# Recognition of a Thioredoxin-like Protein by an Antibody Fv

A surface that mixes opposite charges with exposed hydrocarbon poses a difficult chemical problem. A binder must replace the water it strips from charged groups while fitting the nonpolar patches between them. The target here, a thioredoxin-like protein from Serpentinicella, presents such a surface on a helix and its neighbouring loops. Every structure and binding outcome described is a computational prediction, not a measurement.

Target sequence: MNIKIFEVVCCKGGKLENILIRALEELQIKVDFEVINDIQSILNEGILSPPTLKINNKIYISGRLPSVEQVKEAILKAKEEI

Starting antibody Fv: VH: EVQLQQSGPELVQPGASVKISCKTSGYNFKYSIIHWVKQSHGKSLEWIGGIAARNGDASYKQSFKDKATLTVDKSSSTAYMELNSLTSEDSAVYYCATVSSSYWGQGTLVTVSA VL: DILLTQSPAILSVSPGERVSFSCRASQSVDNYLHWFQQRINGSPRLLIEYATDSLSGIPSRFSGSGSGTDFTLTINSVESEDIADYYCQQEDEYPYTFGSGTKLEIK

Structure prediction before any mutation:
């Protein structure tokens, strides 16, 4: 499972990263993820609407911060498609 | 099972430094963010800062920027906080916690004797 | 810095009573507010994350409500093991901040 999060970080910190960590802990899943917060890198990956959650090259969440439950559902859906 | 085990209590002289360890087990430390919290006598809680274990990037509350230094050692899954130039105002219990705040260390009592 | 004001400082109740803890933020924190319990000589324990979401293993008598600036933690039937200090904490912006706490006493 390949998880990438894309977010622009400023004075409010990395909210999507925090939400993802909480979701992974609640699911008790030990999986690596990448954090892409450089604007040029975000654009180079074709991401137009951060914050974005991408799992196995499929976008599950885009343009809004999710709840922990929404991230958990996305992870479980991606796990089932394997 | 996740555990955060902190180093033991410290009794130190004013002007000294202490380095508190926070060893994690059963946790994916490489991708964690470890926060540090001060609890002074009278039971107020104060966020000191946090450090991302993946790259060592730290953020600090402004009042702690010259007081505390956060580091990580990925090979031992351990986060550290060093407090410098200690005064009696630094006497407190210090906690480490995961970003989710679901897992907390047991606390480290620092006592700065006059 | 976002100030979190908890009131009252002390709640004294009988077993089985319903109690509510108030936390008010100096500016909107949306739902980025968490509630903690700390028993005497213990570490803080996360009860409620993101204003309303209970953690696994937390007794169902605990619930959280609110958003924006006004938040409530409720215990619908207090038990003797609930004697503790209760704190709110915001995660909306750095520096993260805690409320001053509310002490729950059982008569």

Binder residues carry H: for the heavy chain or L: for the light chain, and target residues have no prefix. Numbering is sequential along each chain. Each design is made from, and compared with, the best so far, called the reference.

At the start, the heavy chain meets E17, I21, E25 and the loop from K30 to F33. The light chain meets C11 to K15, and both chains touch N18 and R22.

Design 1. Following the edit A to K at position H:52, the complex is predicted to be more stable. The alanine in CDR-H2 has no steady target contact, whereas lysine reaches E17 and forms a salt bridge. H:R54 already pairs with E17, so this carboxylate appears to welcome a second positive partner. The design becomes the reference.

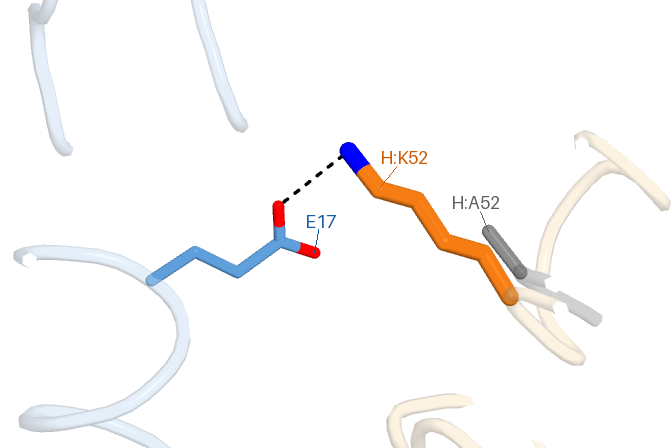
A to K at H:52 beside E17, with the old side chain gray, the new one orange and the target blue, as in all close-ups. The close-ups each come from a single predicted structure, whose polar contacts are dashed; the description keeps to bonds found in a majority of the models.

Design 2. Predicted binding after Y to F at position L:32 is better than that of the reference. The CDR-L1 tyrosine packs against K15, and phenylalanine keeps that contact while adding L65. A ring without a hydroxyl probably suits the hydrocarbon of the leucine and the lysine stem. The edit is carried forward.

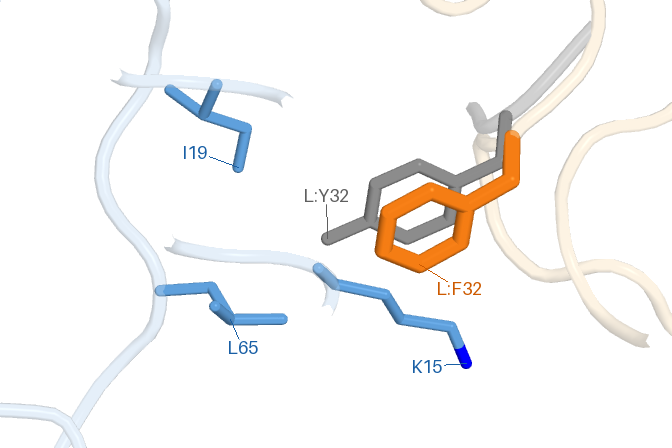
Y to F at L:32, with target K15, I19 and L65.

Design 3. After E to Y at position L:91, predicted binding is greatly reduced. The CDR-L3 glutamate hydrogen-bonds to N18 and forms a salt bridge with R22, while tyrosine makes no steady contact. R22 also loses its contacts with L:Y50 and its hydrogen bond to the H:S100 backbone. The bulky ring may disturb the whole arrangement around the arginine. The reference stands.

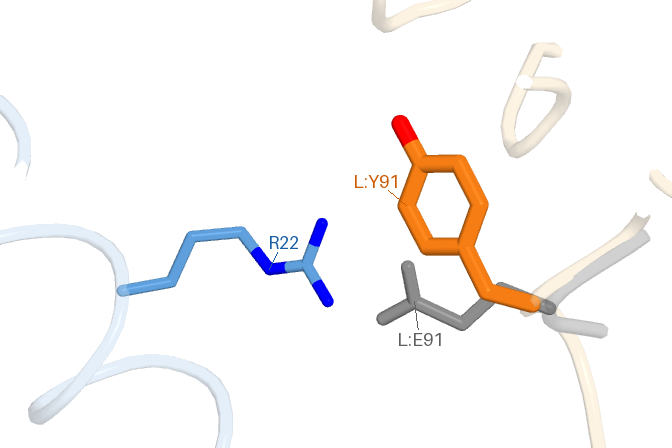
E to Y at L:91 near target R22, with the old binder laid onto the new pose.

Design 4. With T to R at position H:98, the design is predicted to bind more weakly than the reference. The CDR-H3 threonine only grazes E25, and arginine forms a salt bridge with it. However, H:Y27 and H:S100 lose their hydrogen bonds to E25, and H:N28 leaves K30. The new ion pair seems to displace more than it supplies, and the edit is dropped.

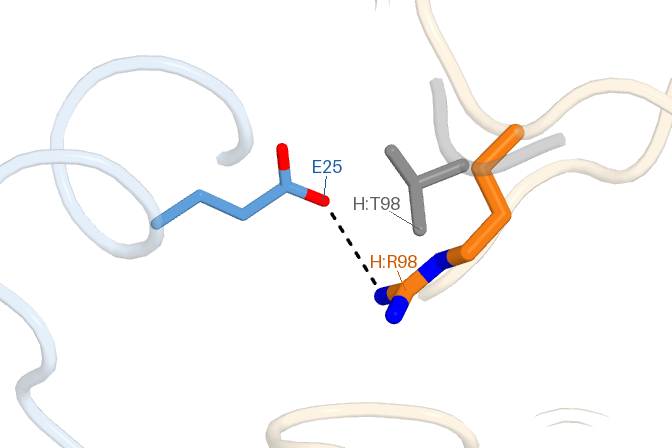
T to R at H:98, with target E25.

Design 5. The joint effect of Y to Q at position H:31 and E to T at position L:91 is predicted to leave target engagement comparable to the reference. Glutamine packs on D32 and F33 as tyrosine does, while threonine gives up the bonds to N18 and R22 and merely brushes K15. H:K30 gains a salt bridge to D32, but H:Y27 leaves E25 and H:V99 loses its backbone bond to R22. The L:91 glutamate is thus replaceable in this setting, although the edits may offset each other. Neither is kept.

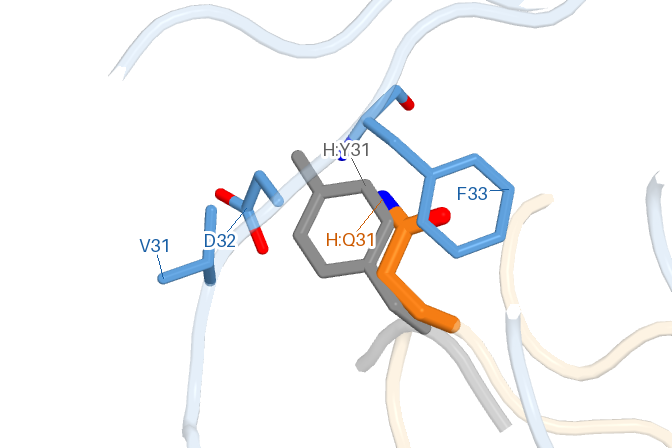
Y to Q at H:31, with target V31, D32 and F33.

Design 6. Following F to S at position L:32 and Y to E at position L:96, the modelled complex is far less stable. Serine loses the packing on K15 and L65, and glutamate exchanges a hydrogen bond to N18 for a salt bridge with K12. L:E91 gains a backbone bond to K12, but the H:Y27 bond to E25 and the L:Y50 bond to R22 disappear. Removing two rings probably costs more than the new polar contacts return, though their shares cannot be separated. The reference is unchanged.

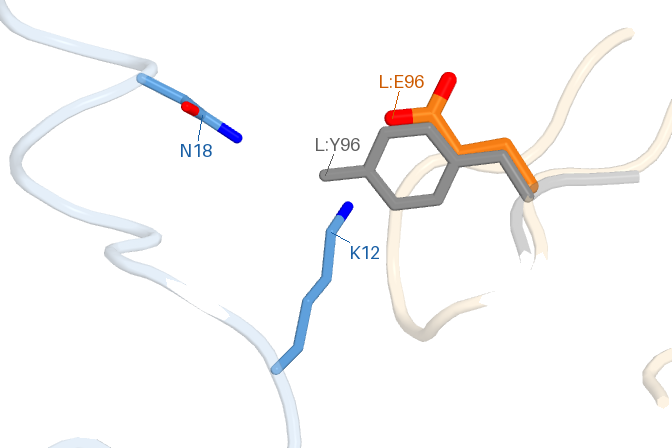
Y to E at L:96, with target K12 and N18.

Design 7. With Y to L at position H:27 and Y to Q at position H:31, predicted binding surpasses that of the reference. Leucine gives up the tyrosine's hydrogen bond and packing with E25 and lightly touches K30, while glutamine retains D32 and F33. H:N28 gains a hydrogen bond to D32, H:I33 packs on E17, and H:R54 packs on V35. Smaller side chains may let CDR-H1 settle more comfortably, but neither edit is tested alone. Both enter the new reference.

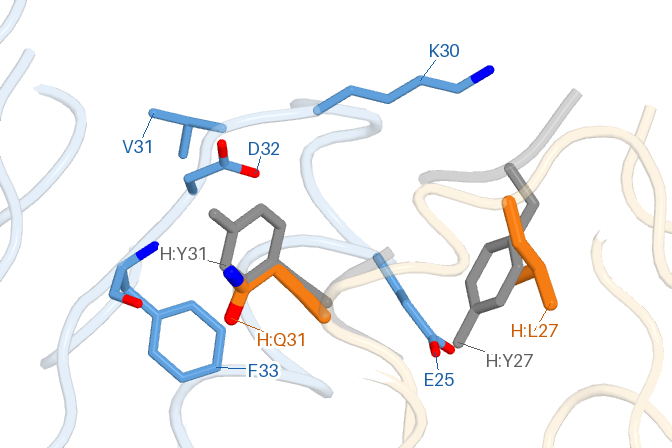
Y to L at H:27 and Y to Q at H:31, with target E25 and K30 to F33.

Design 8. After S to E at position H:102 and Y to D at position L:94, predicted binding is reduced. The serine barely reaches E25, and its replacement puts negative charge near E26. Aspartate loses the tyrosine's packing on C11 and G13 and the backbone hydrogen bond with C11. L:H34 gains packing on R22 as H:R54 leaves V35. Repulsion and lost loop contact are both plausible costs, and the pair is discarded.

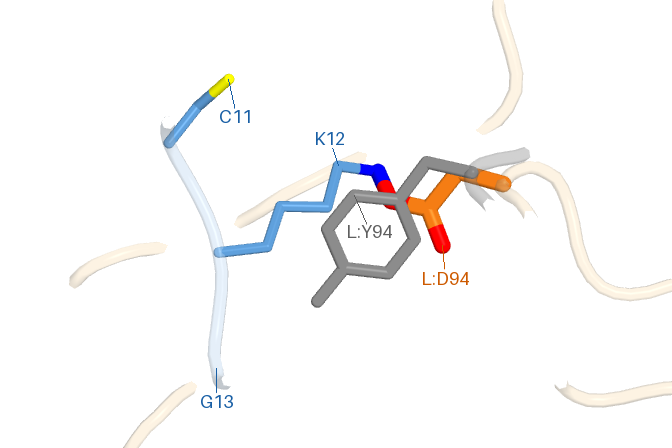
Y to D at L:94, with target C11, K12 and G13.

Design 9. The design with A to T at position H:58 and the reference are predicted to be about equivalent. Neither side chain in this CDR-H2 position steadily contacts the target. The backbone bond between L:Y94 and C11 disappears without an evident penalty. The reference stays.

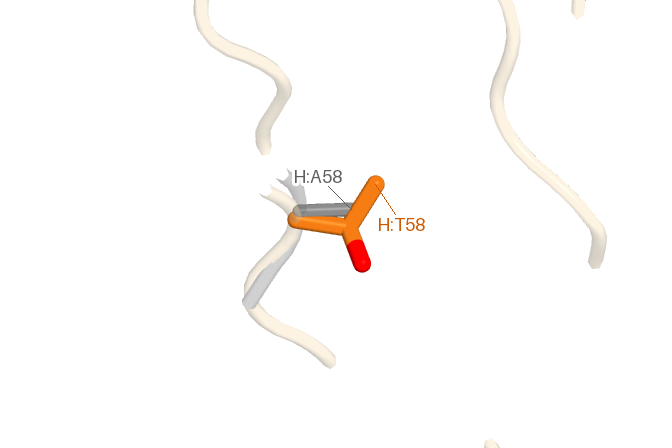
A to T at H:58, with no target residue close enough to draw.

Design 10. Together, S to E at position H:102 and L to I at position L:55 lower predicted target engagement. Glutamate again lies near E26, which both leucine and isoleucine only skim. H:I33 loses E17, H:R54 loses V35, and L:Y94 loses its bond to C11. Charge repulsion is the likelier cause, though it is not isolated. Neither edit is retained.

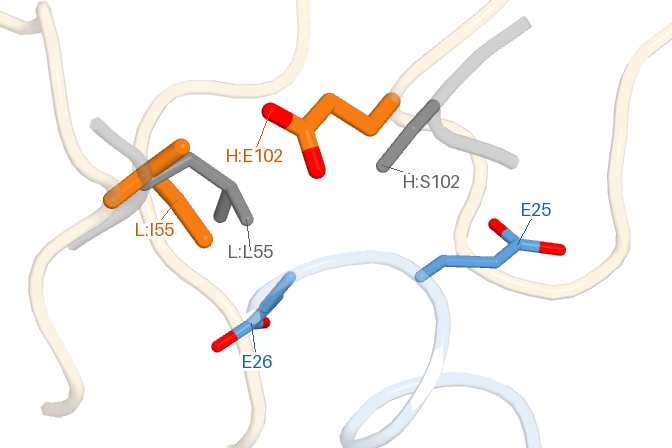
S to E at H:102 and L to I at L:55, with target E25 and E26.

Design 11. Following E to S at position L:93, the complex is predicted to be about equally stable. Glutamate packs against K12 without a salt bridge, whereas serine only grazes C11 and K12. H:R54 also leaves V35. The L:93 side chain appears to contribute little, and the reference is kept.

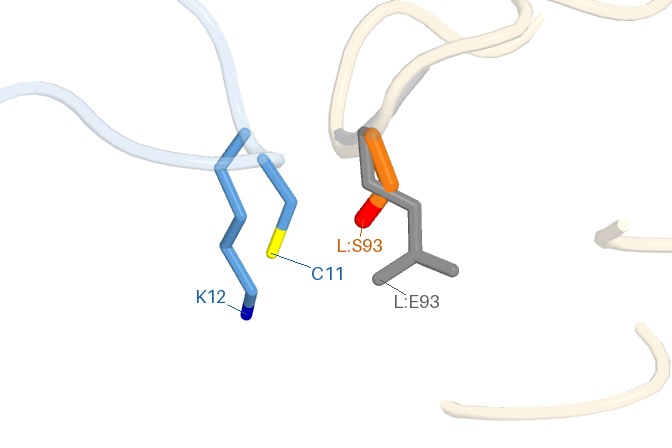
E to S at L:93, with target C11 and K12.

Design 12. Predicted binding after S to E at position H:102 and E to S at position L:93 is worse than that of the reference. The new glutamate approaches E26, and the new serine barely meets K12. H:N28 gains a bond to the V31 backbone and H:T98 packs on E25, while the H:I33 contact with E17 and the L:Y94 bond to C11 are lost. Since the L:93 edit alone is neutral, H:E102 is the probable liability. The design is set aside.

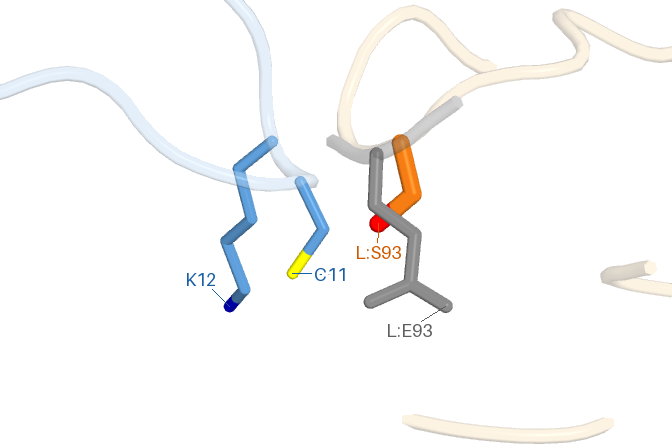
E to S at L:93, with target C11 and K12.

Design 13. After E to P at position L:93, predicted binding falls. Proline gives up the packing on K12 and scarcely touches C11. Its neighbours lose backbone hydrogen bonds, L:D92 to K15 and L:Y94 to C11, although L:D92 gains packing on K15. H:R54 leaves V35. Because serine is tolerated here, proline's constraint on the loop backbone is the likely cause. The edit is dropped.

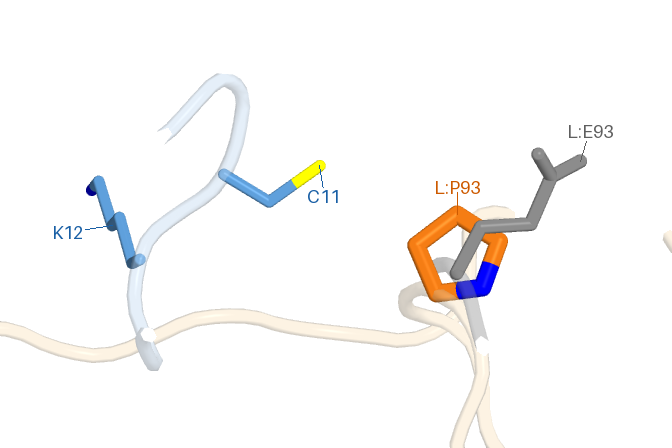
E to P at L:93, with target C11 and K12.

Design 14. With N to Y at position H:28, predicted binding is roughly equivalent to the reference. Tyrosine preserves the packing on K30 and the hydrogen bond to D32, and adds packing on V31 and D32. Meanwhile H:R54 leaves V35 and H:Y103 leaves E25, so gains and losses may cancel. The reference keeps asparagine.

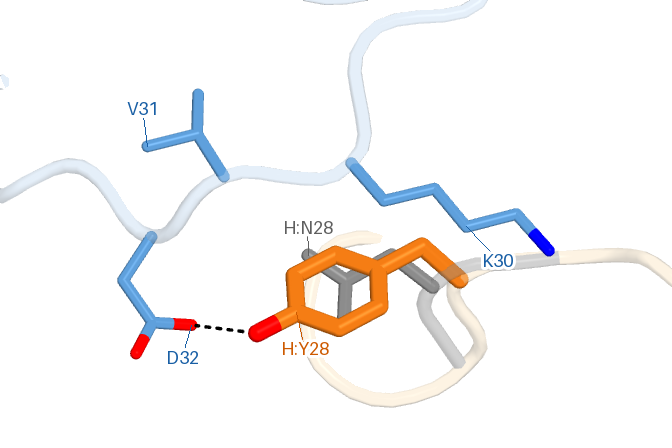
N to Y at H:28, with target K30, V31 and D32.

Design 15. The predicted effect of F to Q at position L:32 is weaker target engagement. Glutamine still packs on K15 but loses L65, and H:Y103 loses E25. Like tyrosine and serine, this polar residue misses the leucine, which suggests that the site prefers a nonpolar ring. Phenylalanine stays.

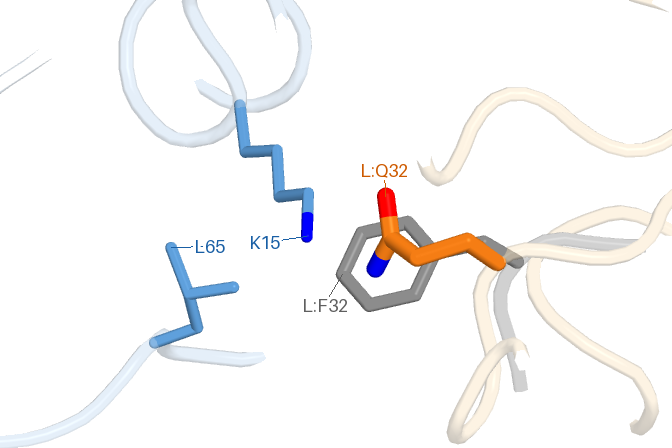
F to Q at L:32, with target K15 and L65.

Design 16. Following S to E at position H:102 and E to I at position L:91, the modelled complex is about as stable as the reference. Isoleucine makes no steady contact, abandoning N18 and R22. H:E102 now packs on R22 and forms a salt bridge with it, despite lying near E25. H:S100 and L:H34 lose hydrogen bonds to R22, and H:R54 leaves V35. One carboxylate apparently substitutes for the other, which may explain why H:E102 is tolerated here. The reference stands.

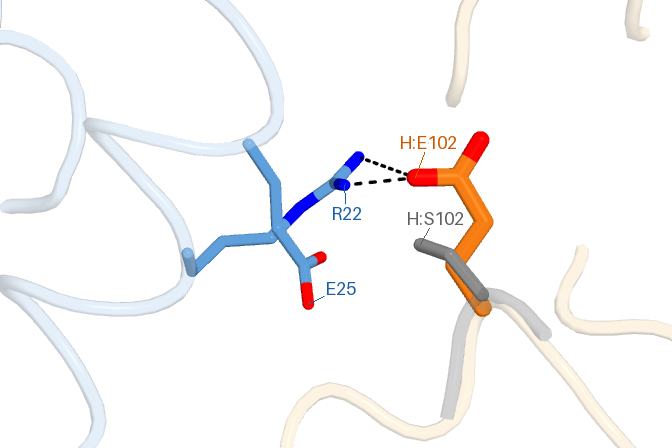
S to E at H:102, with target R22 and E25.

The best overall is design 7, which carries H:K52, L:F32, H:L27 and H:Q31. It is predicted to bind far better than the starting Fv, with moderate confidence in the modelled interface.

Final sequence: VH: EVQLQQSGPELVQPGASVKISCKTSGLNFKQSIIHWVKQSHGKSLEWIGGIKARNGDASYKQSFKDKATLTVDKSSSTAYMELNSLTSEDSAVYYCATVSSSYWGQGTLVTVSA VL: DILLTQSPAILSVSPGERVSFSCRASQSVDNFLHWFQQRINGSPRLLIEYATDSLSGIPSRFSGSGSGTDFTLTINSVESEDIADYYCQQEDEYPYTFGSGTKLEIK

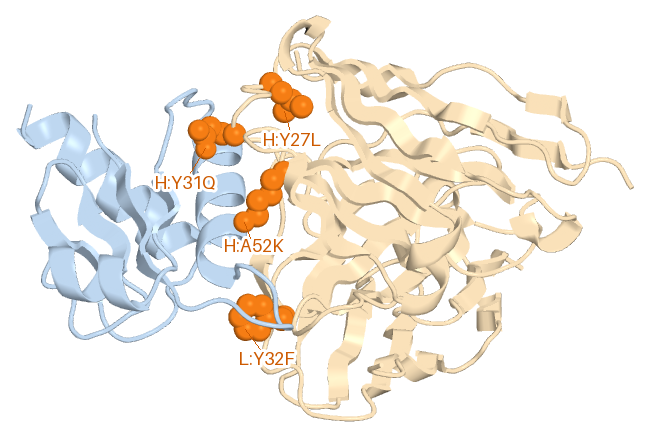
The whole final complex, with the target pale blue, the binder pale orange and the side chains that differ from the start as orange spheres.

The predictions favor a binder that surrounds R22 with polar and charged partners: L:H34, L:E49, L:Y50, L:E91 and H:S100. They favor positive side chains at H:52 and H:54 for E17, and a nonpolar ring at L:32 for K15 and L65. H:I33 and H:V99 supply aliphatic packing on I21, L:D92 pairs with K15, and L:Y94 and L:Y96 meet the C11 loop and N18. In CDR-H1, leucine at H:27 and glutamine at H:31 are favored as a pair, with H:28 donating a hydrogen bond to D32.

The predictions disfavor tyrosine at L:91, arginine at H:98, proline at L:93, polar replacements at L:32, and glutamate at H:102 where it faces E26. Designs with acids in place of L:Y94 or L:Y96 also fare worse, though only alongside other edits. On this surface, a new salt bridge appears to help when it leaves the surrounding contacts intact.